Designing a minibinder against a Helicobacter autotransporter protein

The target is the autotransporter domain-containing protein from Helicobacter sp. MIT 99-5507.

Target sequence: MDLLGGGWKSNTAFNFKNTYYAGFLGLHYQYSFIDSMYLRLRLEAFYHYNKITKNIIDTSNTSSISPSTNITFGKKWDNKLGIEGGFDYIAMINSKVESIDGIYDKSLFNIAYIDINGNYDLTLGSWEINATLGSKILITPYPKTILRVSGGKDVAIHENIYSIYANIGTSWQINDIIALNLNYLGFFGDRMMSNSGFFNIKIWW

Starting binder sequence: ELRASLGVVVPINFDTYFDDDDLREELEEALEDDDDDDDDDDVKDIIDEILQLLRFKRFLRIMHFAHSQMRRQ

Predicted structure:
């Protein structure tokens, strides 16, 4: 992983070199009720740039813009333990990029989930620690990636219908505007399991 | 209350496991058309490359969902 270049190298038999950059812009709104209940709306747009280099000579570039929205209803106890239920939607809008192996995705990709989670927050001065354990259930028609193999048939690849996830993160508030975040996320679904760590820098206003 | 945010994400670690036995079988059927034994090694290598790229495409989706799902106070 190259933190300075924002890159990441896959540990696979094919030795793909992958450079990945991501950025985001978001709007966040929260309305608080009595008894520490709340409604939260997020509207976000993510930009992803990905460059895959196979055997140095073979290179492909992919960029995408992913608008997303989240509607969450929740309750907190003593500003620590909470539960949330919500709705997540993401669209992924890909630019056309010639692929190394003829794999290519130029279609709009839509996913929506229902999310239910329990969460815990702890504040220690300028540091925040959070943990979330939850489940996501797919509520859109089976999203699929169409793979067109040279000389072959189209193959549909399906996403998880249900998954359990765990997130543990820490946040350091440098000031009221800038936060540094370090996160772990595990997804454990019916078709795919993953463990990932990531760092982000977020500016608020 | 309304707030805006801007940020960048840097993956530090990533490990993905697919239960891809059914998908591998579908790819073998799609790539085979009256094939004999001479094509097996080449087909398996192609399938492995395809599966690796699919794992990576799913990583991108997972990173996007993970980031959008981070809970902030």
């Amino acid at each position: 992983m190259d933190l300075l270049g924002g890159g990441w190298k896959s540990n696979t038999a094919f030795n793909f070199k992958n450079t990945y950059y991501a950025g985001f812009l978001g709007l966040h709104y929260q309305y608080s009720f009595i008894d520490s209940m709340y409604l939260r709306l997020r509207l976000e747009a993510f930009y992803h740039y990905n460059k895959i280099t196979k055997n140095i000579i073979d290179t492909s570039n992919t960029s995408s813009i992913s608008p997303s929205t989240n509607i969450t209803f929740g309750k907190k106890w003593d500003n620590k333990l909470g539960i949330e239920g919500g709705f997540d939607y993401i669209a992924m809008i890909n630019s056309k990029v010639e692929s190394i192996d003829g794999i290519y995705d130029k279609s709009l990709f839509n996913i929506a989930y229902i999310d239910i989670n329990g969460n815990y927050d702890l504040t220690l001065g300028s540091w925040e620690i959070n943990a979330t354990l939850g489940s996501k259930i797919l509520i859109t028609p089976y999203p699929k990636t169409i793979l067109r193999v040279s000389g072959g048939k189209d193959v549909a690849i399906h996403e998880n219908i249900y998954s359990i996830y765990a997130n543990i993160g820490t946040s350091w508030q440098i000031n009221d505007i800038i936060a540094l975040n370090l996160n772990y996320l595990g997804f454990f679904g019916d078709r795919m399991m993953s463990n990932s760590g990531f760092f982000n820098i977020k500016i608020w206003w | 209350e309304l707030r805006a945010s801007l940020g960048v994400v840097v993956p530090i670690n990533f490990d993905t496991y697919f239960d891809d036995d059914d998908l591998r079988e579908e790819l073998e059927e799609a790539l085979e058309d009256d094939d004999d034994d001479d094509d097996d090694d080449d087909v398996k290598d192609i399938i492995d490359e395809i599966l690796q790229l699919l794992r990576f495409k799913r990583f991108l989706r997972i990173m996007h969902f993970a980031h959008s799902q981070m809970r902030r106070q």

Nothing here was measured in a laboratory: the structures are computed, and each effect on binding was called from a structure prediction model's own score of the interface.

Does changing leucine 27 to phenylalanine, leucine 54 to glycine, phenylalanine 65 to arginine and serine 68 to valine weaken or strengthen predicted binding to the target? In the reference, meaning the best design so far and here the starting one, all four sit on the binder's helices. Leu27 lies lightly near target Leu147 and Val155, Leu54 rests on target Ile157, Phe65 lies against target Tyr113, and the backbone of Ser68 hydrogen-bonds to target Arg42. The substitutions weaken it, by a large predicted margin, and the reference stays. The model finds no trustworthy placement for this candidate, so no new contacts can be read. Glycine tends to loosen a helix, which may contribute, but the four changes cannot be separated.

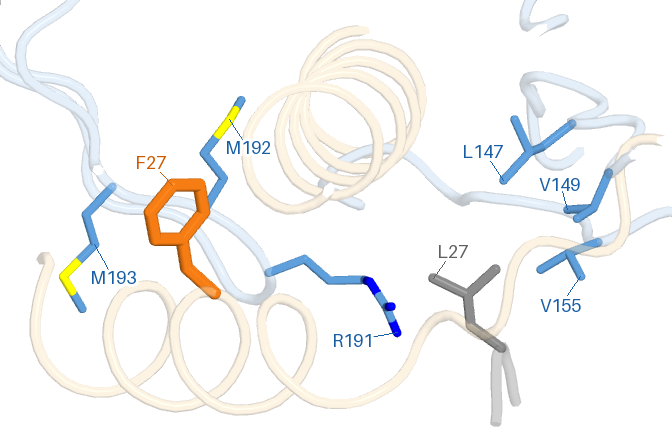
Leucine 27 to phenylalanine, with the old side chain in gray, the new one in orange and target residues including Leu147 and Val155 in blue, the variant laid onto the earlier design's pose. Only one of the repeated predictions is pictured each time, with dashes for its possible hydrogen bonds; the discussion ignores those that don't recur across predictions.

Does the candidate with valine 9 to methionine and leucine 53 to glutamine retain less predicted affinity for the target than the reference? Val9, on the binder's strand, pairs through its backbone with target Ala22 and touches target Phe24, Phe198 and Asn200. Leu53, on the second helix, packs against target Ile52 and Ile103. No, it is predicted to hold more, and both substitutions are carried forward. Met9 keeps the backbone pairing and its contacts with Phe198 and Asn200 but leaves Phe24, while Gln53 has no steady partner. These local contacts do not explain the gain.

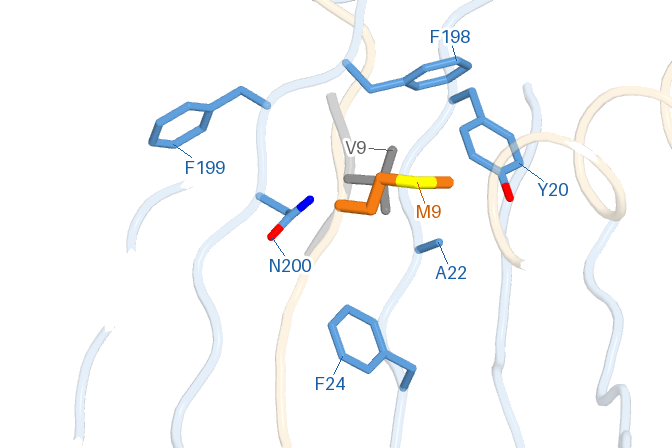
Valine 9 to methionine, drawn with target residues including Phe24, Phe198 and Asn200.

Do lysine 57 to isoleucine and arginine 71 to serine favour predicted binding or disfavour it? Both positions are on the second helix. Lys57 rests on target Phe109. Arg71 forms a salt bridge with target Glu84 and contacts target Arg42, but it also sits near the positive charges of target Arg40, Arg42 and Lys136. Neither, it seems: the prediction is about level, and the reference is unchanged. Ile57 still covers Phe109, and Ser71 stays by Arg42 and hydrogen-bonds to target Glu44. Losing the salt bridge may be offset by relief from the crowd of like charges.

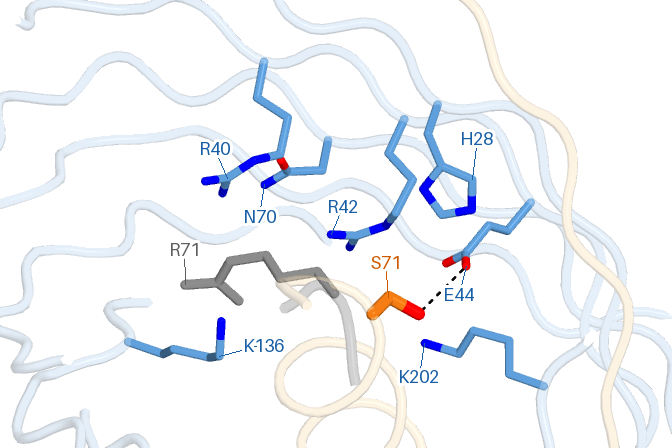
Arginine 71 to serine, drawn with target residues including Arg40, Arg42 and Glu44.

Threonine 16 to methionine with arginine 71 to serine: keep or toss, as far as predicted binding goes? Thr16, on the strand, pairs through its backbone with target Gly7 and Lys9, touches target Trp8, Met192 and Ser194, and hydrogen-bonds to Ser194. Arg71 has the mixed surroundings just described. Either; predicted binding is about the same, and the reference stays as it was. Met16 keeps Met192 and Ser194 but loses the hydrogen bond to Ser194, and Ser71 hydrogen-bonds to Arg42. Methionine's extra greasy surface may make up for the lost polar contact.

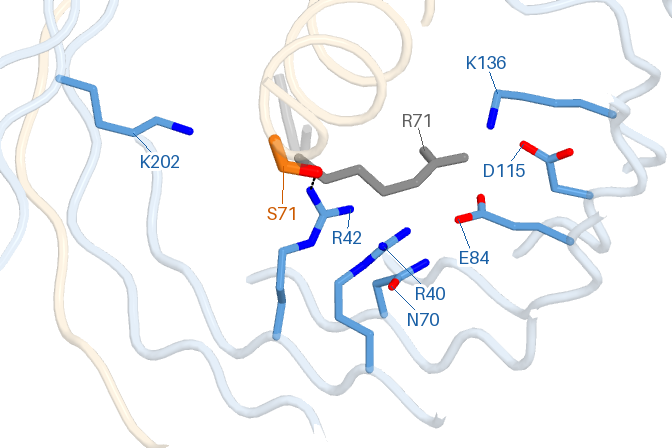
Arginine 71 to serine in the candidate that also changes threonine 16, drawn with target residues including Arg42, Glu84 and Lys136.

In terms of predicted binding, is the candidate with glycine 7 to leucine and valine 10 to isoleucine an improvement or a regression over the reference? Both lie on the strand. Gly7 pairs through its backbone with target Phe24, and Val10 pairs with target Phe199 and packs on it. An improvement, by prediction, and both substitutions are kept. The modelled pose shifts, and several backbone pairings near the start of the strand are lost. Leu7 now packs on Phe24 and Asn200, while Ile10 keeps both its contacts with Phe199. A likely reason is the greasy surface that leucine adds where glycine has no side chain.

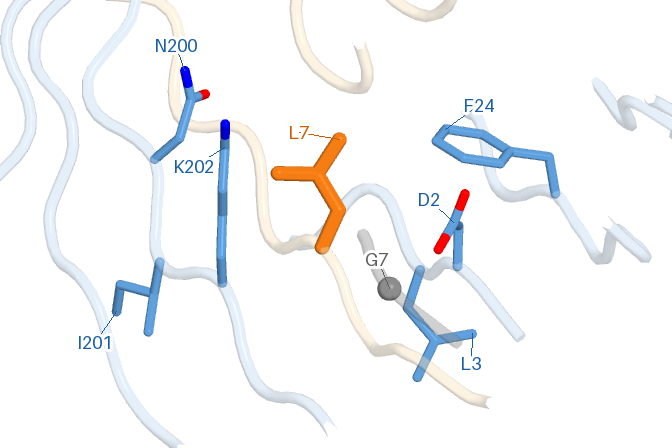
Glycine 7 to leucine, drawn with target residues including Phe24, Asn200 and Lys202.

Imagine a version of this binder that differs from the reference only by aspartate 34 to glutamate and serine 68 to arginine. How would its predicted affinity for the target compare? Asp34, in a loop, has no steady target contact, and Ser68 offers only a backbone hydrogen bond to target Arg42. Higher than the reference, by prediction, so both are carried forward. Glu34 still touches nothing steadily. Arg68 forms salt bridges with target Glu44 and Asp88, hydrogen-bonds to target Ser68 and the backbone of Thr69, and packs on Asn70. Pairing a positive charge with two acids probably helps, despite Arg42 nearby, though the two changes were made together.

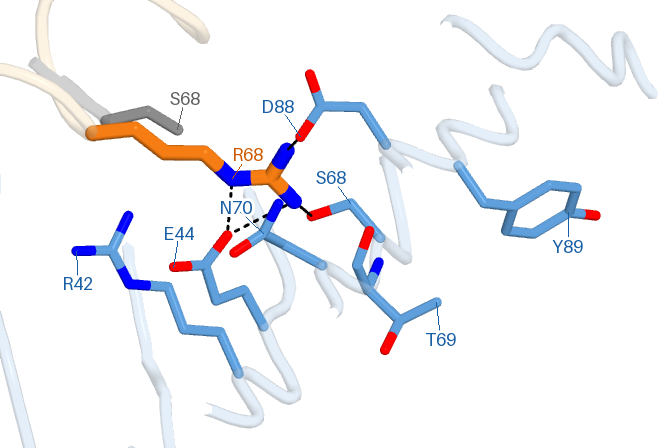
Serine 68 to arginine, drawn with target residues including Glu44, Asp88 and Asn70.

Does changing phenylalanine 14 to aspartate and phenylalanine 18 to threonine weaken or strengthen predicted binding? On the binder's strand, Phe14 packs on target Ser196 and Phe198, and Phe18 on target Phe14 and Met192. The pair weakens it, and the reference stands. Asp14 hydrogen-bonds to Ser196 but gives up Phe198, and Thr18 keeps Met192 but loses the target's Phe14. The likely cost is aromatic surface lost at both places.

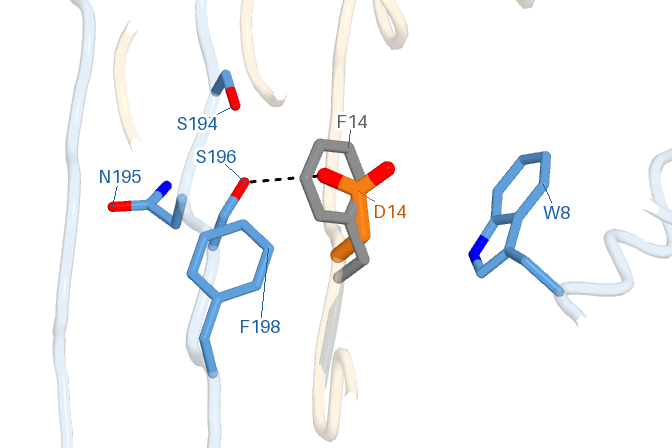
Phenylalanine 14 to aspartate, drawn with target residues including Ser196 and Phe198.

Does the candidate with alanine 4 to aspartate and glutamate 26 to methionine retain less predicted affinity than the reference? Ala4, on the strand, pairs through its backbone with target Trp205 and packs on it. Glu26, on the first helix, lies lightly near target Asp154, Val155, Ala156 and His158. Yes, far less by prediction, and neither change is kept. Asp4 holds the same pairing and contact, while Met26 grazes only Val155 and Ala156. A charged group set against tryptophan's greasy face is a plausible cause, but the contacts alone do not settle it.

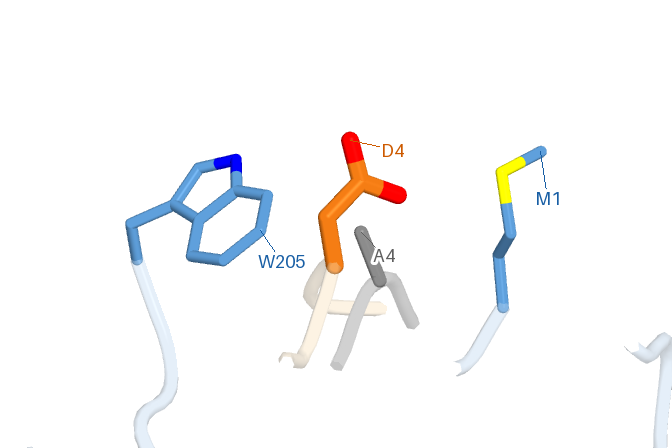
Alanine 4 to aspartate, drawn with target Met1 and Trp205.

Do leucine 27 to alanine and arginine 71 to lysine favour predicted binding or disfavour it? Leu27 packs on target Leu147 and Val155. Since the pose shifted, Arg71 touches target Asp2 and His28 and makes a salt bridge with Asp2. They disfavour it, and the reference is unchanged. Ala27 reaches nothing steadily, and Lys71 lies only loosely near target Glu128. Alanine is probably too small to fill leucine's place, though the lost salt bridge may matter as well.

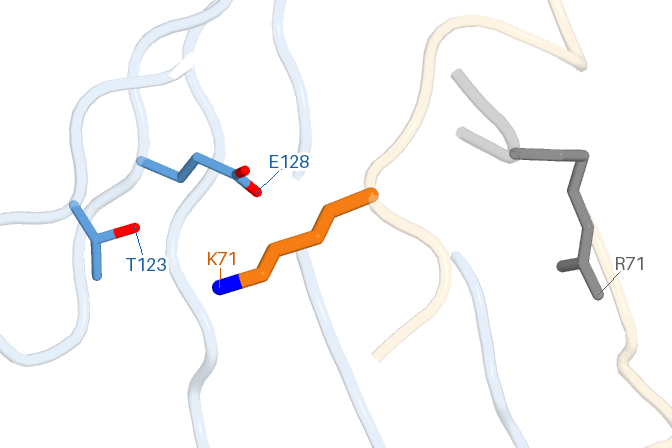
Arginine 71 to lysine, with the old binder laid onto the new pose, drawn with target Thr123 and Glu128.

Alanine 4 to isoleucine, phenylalanine 14 to isoleucine, aspartate 15 to asparagine and arginine 71 to serine: keep or toss, on predicted binding? Ala4 pairs with and packs on target Trp205, Phe14 packs on target Ser196 and Phe198, Asp15 pairs through its backbone with target Asn195, and Arg71 has its salt bridge to target Asp2. Keep; predicted binding improves, and all four are carried forward. Ile4 and Asn15 retain the earlier contacts, Ile14 keeps Phe198 but not Ser196, and Ser71 only grazes target Leu4, His28 and Lys202. Isoleucine's larger greasy surface beside Trp205 may help, but the credit cannot be divided.

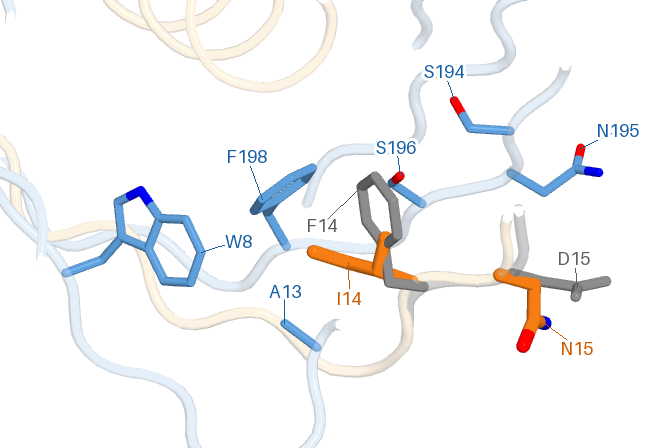
Phenylalanine 14 to isoleucine and aspartate 15 to asparagine, drawn with target residues including Asn195, Ser196 and Phe198.

In terms of predicted binding, is the candidate with proline 11 to lysine, leucine 23 to isoleucine, glutamate 34 to histidine and arginine 72 to tryptophan an improvement or a regression over the reference? Pro11 packs on target Trp8 and Phe198, Leu23 on target His158, and Glu34 grazes target Val149. Arg72, near the end of the chain, has a salt bridge with target Glu84 despite Arg40 and Lys76 nearby. A regression, by prediction, and none is kept. Lys11 gains backbone pairing with target Lys9 and a hydrogen bond to Ser196 but leaves Trp8. Ile23 moves to Ile157, His34 grazes Ser150, and Trp72 packs on His28 and Arg40. The lost salt bridge at 72 is one possible cause.

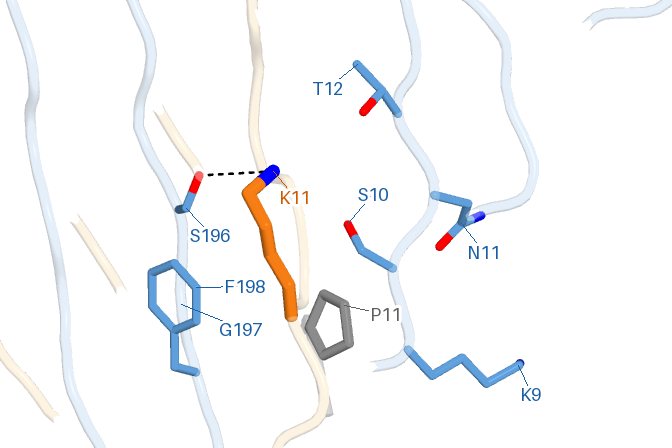
Proline 11 to lysine, drawn with target residues including Lys9, Ser196 and Phe198.

Imagine a version that differs from the reference only by methionine 9 to glutamate and glutamate 49 to tyrosine. How would its predicted affinity compare? Met9 packs on target Phe198, and Glu49, on the second helix, sits near the like charge of target Asp101. Far lower than the reference, which therefore stays. Glu9 touches target Leu4, Phe198 and Asn200 and hydrogen-bonds to Asn200, while Tyr49 packs on target Phe16, Ile52, Ile100 and Ile103. These added contacts do not explain the drop; a negative charge placed beside greasy Leu4 and Phe198 may.

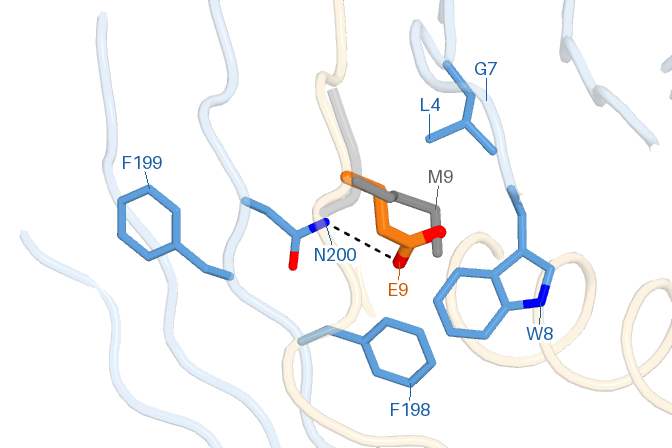
Methionine 9 to glutamate, drawn with target residues including Leu4, Phe198 and Asn200.

Does changing methionine 9 to isoleucine, aspartate 19 to asparagine, arginine 58 to lysine and leucine 60 to methionine weaken or strengthen predicted binding? Met9 packs on target Phe198, and Asp19 pairs with and packs on target Arg191. On the second helix, Arg58 touches target Ile157, Glu159 and Met192 and its side chain hydrogen-bonds to the backbone of His158, while Leu60 packs on target Tyr20, His48 and Met92. The set weakens it, and the reference is kept. Ile9 adds Asn200, Asn19 keeps both contacts with Arg191, Lys58 retains only Met192, and Met60 loses Tyr20. Arginine's lost contacts at 58 are a likely part of the cost.

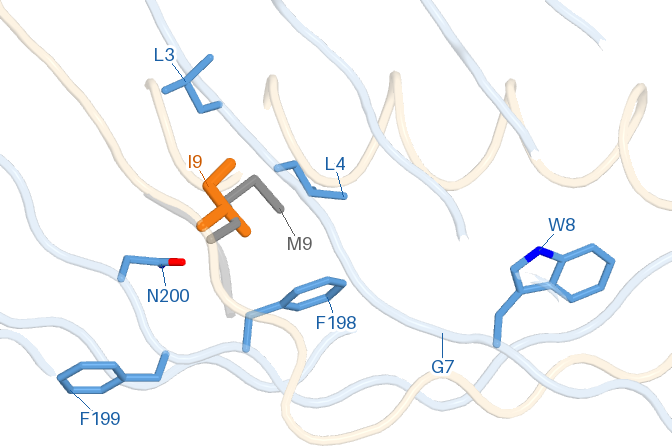
Methionine 9 to isoleucine, drawn with target residues including Phe198 and Asn200.

Does the candidate with alanine 66 to leucine and glutamine 69 to isoleucine retain less predicted affinity than the reference? Both are on the second helix. Ala66 packs on target Phe198, and Gln69 packs on target Tyr165 and Asn167 with a hydrogen bond to Asn167. Yes, far less by prediction, and the reference stands. Leu66 and Ile69 both add contact with target Leu185, but isoleucine's side chain cannot hydrogen-bond to Asn167. That loss may matter, although the extra bulk at 66 cannot be ruled out.

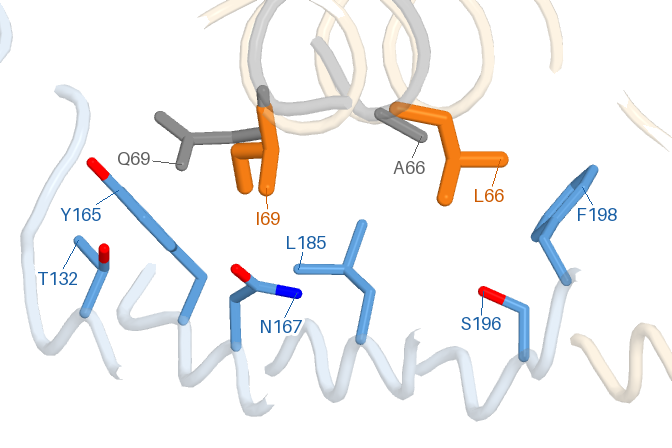
Glutamine 69 to isoleucine and alanine 66 to leucine, drawn with target residues including Asn167, Leu185 and Phe198.

Do isoleucine 4 to histidine and serine 5 to glutamine favour predicted binding or disfavour it? Ile4 pairs with and packs on target Trp205, and Ser5 pairs through its backbone with target Leu3 and packs on Trp204. They disfavour it, and neither is adopted. His4 keeps Trp205 and adds Leu3. Gln5 keeps its earlier contacts, hydrogen-bonds to target Asp2, touches Leu4 and pairs with Gly5. The local contacts grow, so they do not explain the decline; histidine's greater polarity beside Trp205 is one possibility.

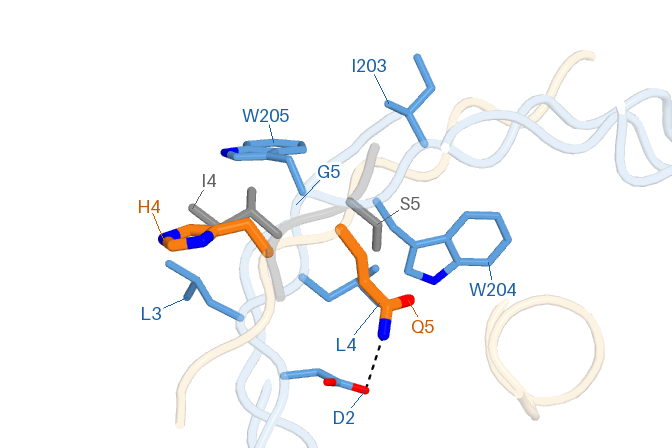
Serine 5 to glutamine and isoleucine 4 to histidine, drawn with target residues including Asp2, Leu3 and Trp205.

Histidine 67 to lysine with glutamine 73 to histidine: keep or toss, on predicted binding? His67, on the second helix, packs on target Phe24, and Gln73, the last residue, only grazes target Glu128, Ser171 and Lys202. Keep; predicted binding improves, and both join the reference. Lys67 forms a salt bridge with target Glu44, hydrogen-bonds to target His28 and packs on Trp8, Phe24 and Phe46. His73 loosely neighbours Asp2, Gln30 and Arg40. The new charge pairing at 67 is the likelier source of the gain, though the two were not tested apart.

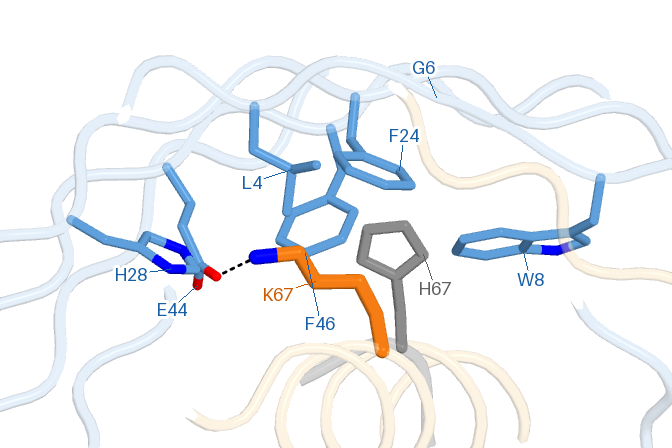
Histidine 67 to lysine, drawn with target residues including Phe24, His28, Glu44 and Phe46.

Which design is the best overall? It is this last reference, which the model ranks far above the starting binder.

Final binder sequence: ELRISLLVMIPININTYFDDDDLREELEEALEDEDDDDDDDDVKDIIDEILQQLRFKRFLRIMHFAKRQMSRH

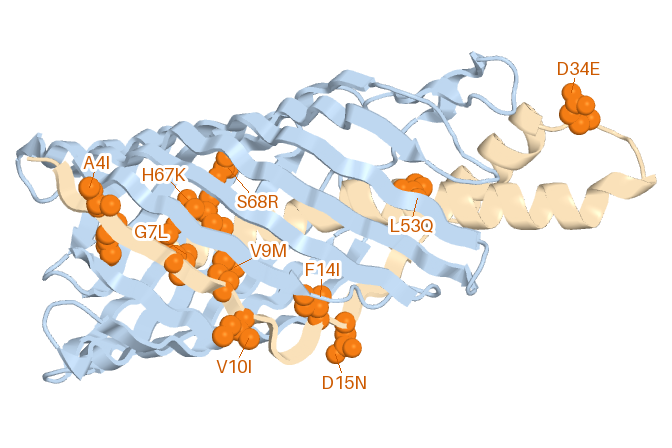
The whole final complex, with the target in pale blue, the binder in pale orange and the side chains that differ from the start as orange spheres.

What, then, does this target want from a binder? The predictions favor a strand, roughly residues 3 to 19, that pairs by its backbone with the target's first residues and with its stretch from Arg191 to Trp205. Along it, greasy side chains suit positions 4, 7, 9, 10 and 14, near Trp205, Phe24, Phe198 and Phe199. Acids at 4, 9 and 14 all appear in losing candidates, and at 9 methionine has fared better than isoleucine, though always alongside other changes. On the helices, the predictions favor positive charge at 67 and 68 to meet target Glu44 and Asp88, and, less certainly, leucine at 27 and arginine at 58 and 72. They also favor keeping small alanine at 66 and hydrogen-bonding glutamine at 69, a pair tested only together. Position 71 seems to tolerate serine, which appears in level and improved candidates, so arginine's salt bridge there may be dispensable. What to avoid, then, is acid against the greasy strand contacts, lost aromatic or aliphatic cover, and the assumption that more contacts mean better predicted binding.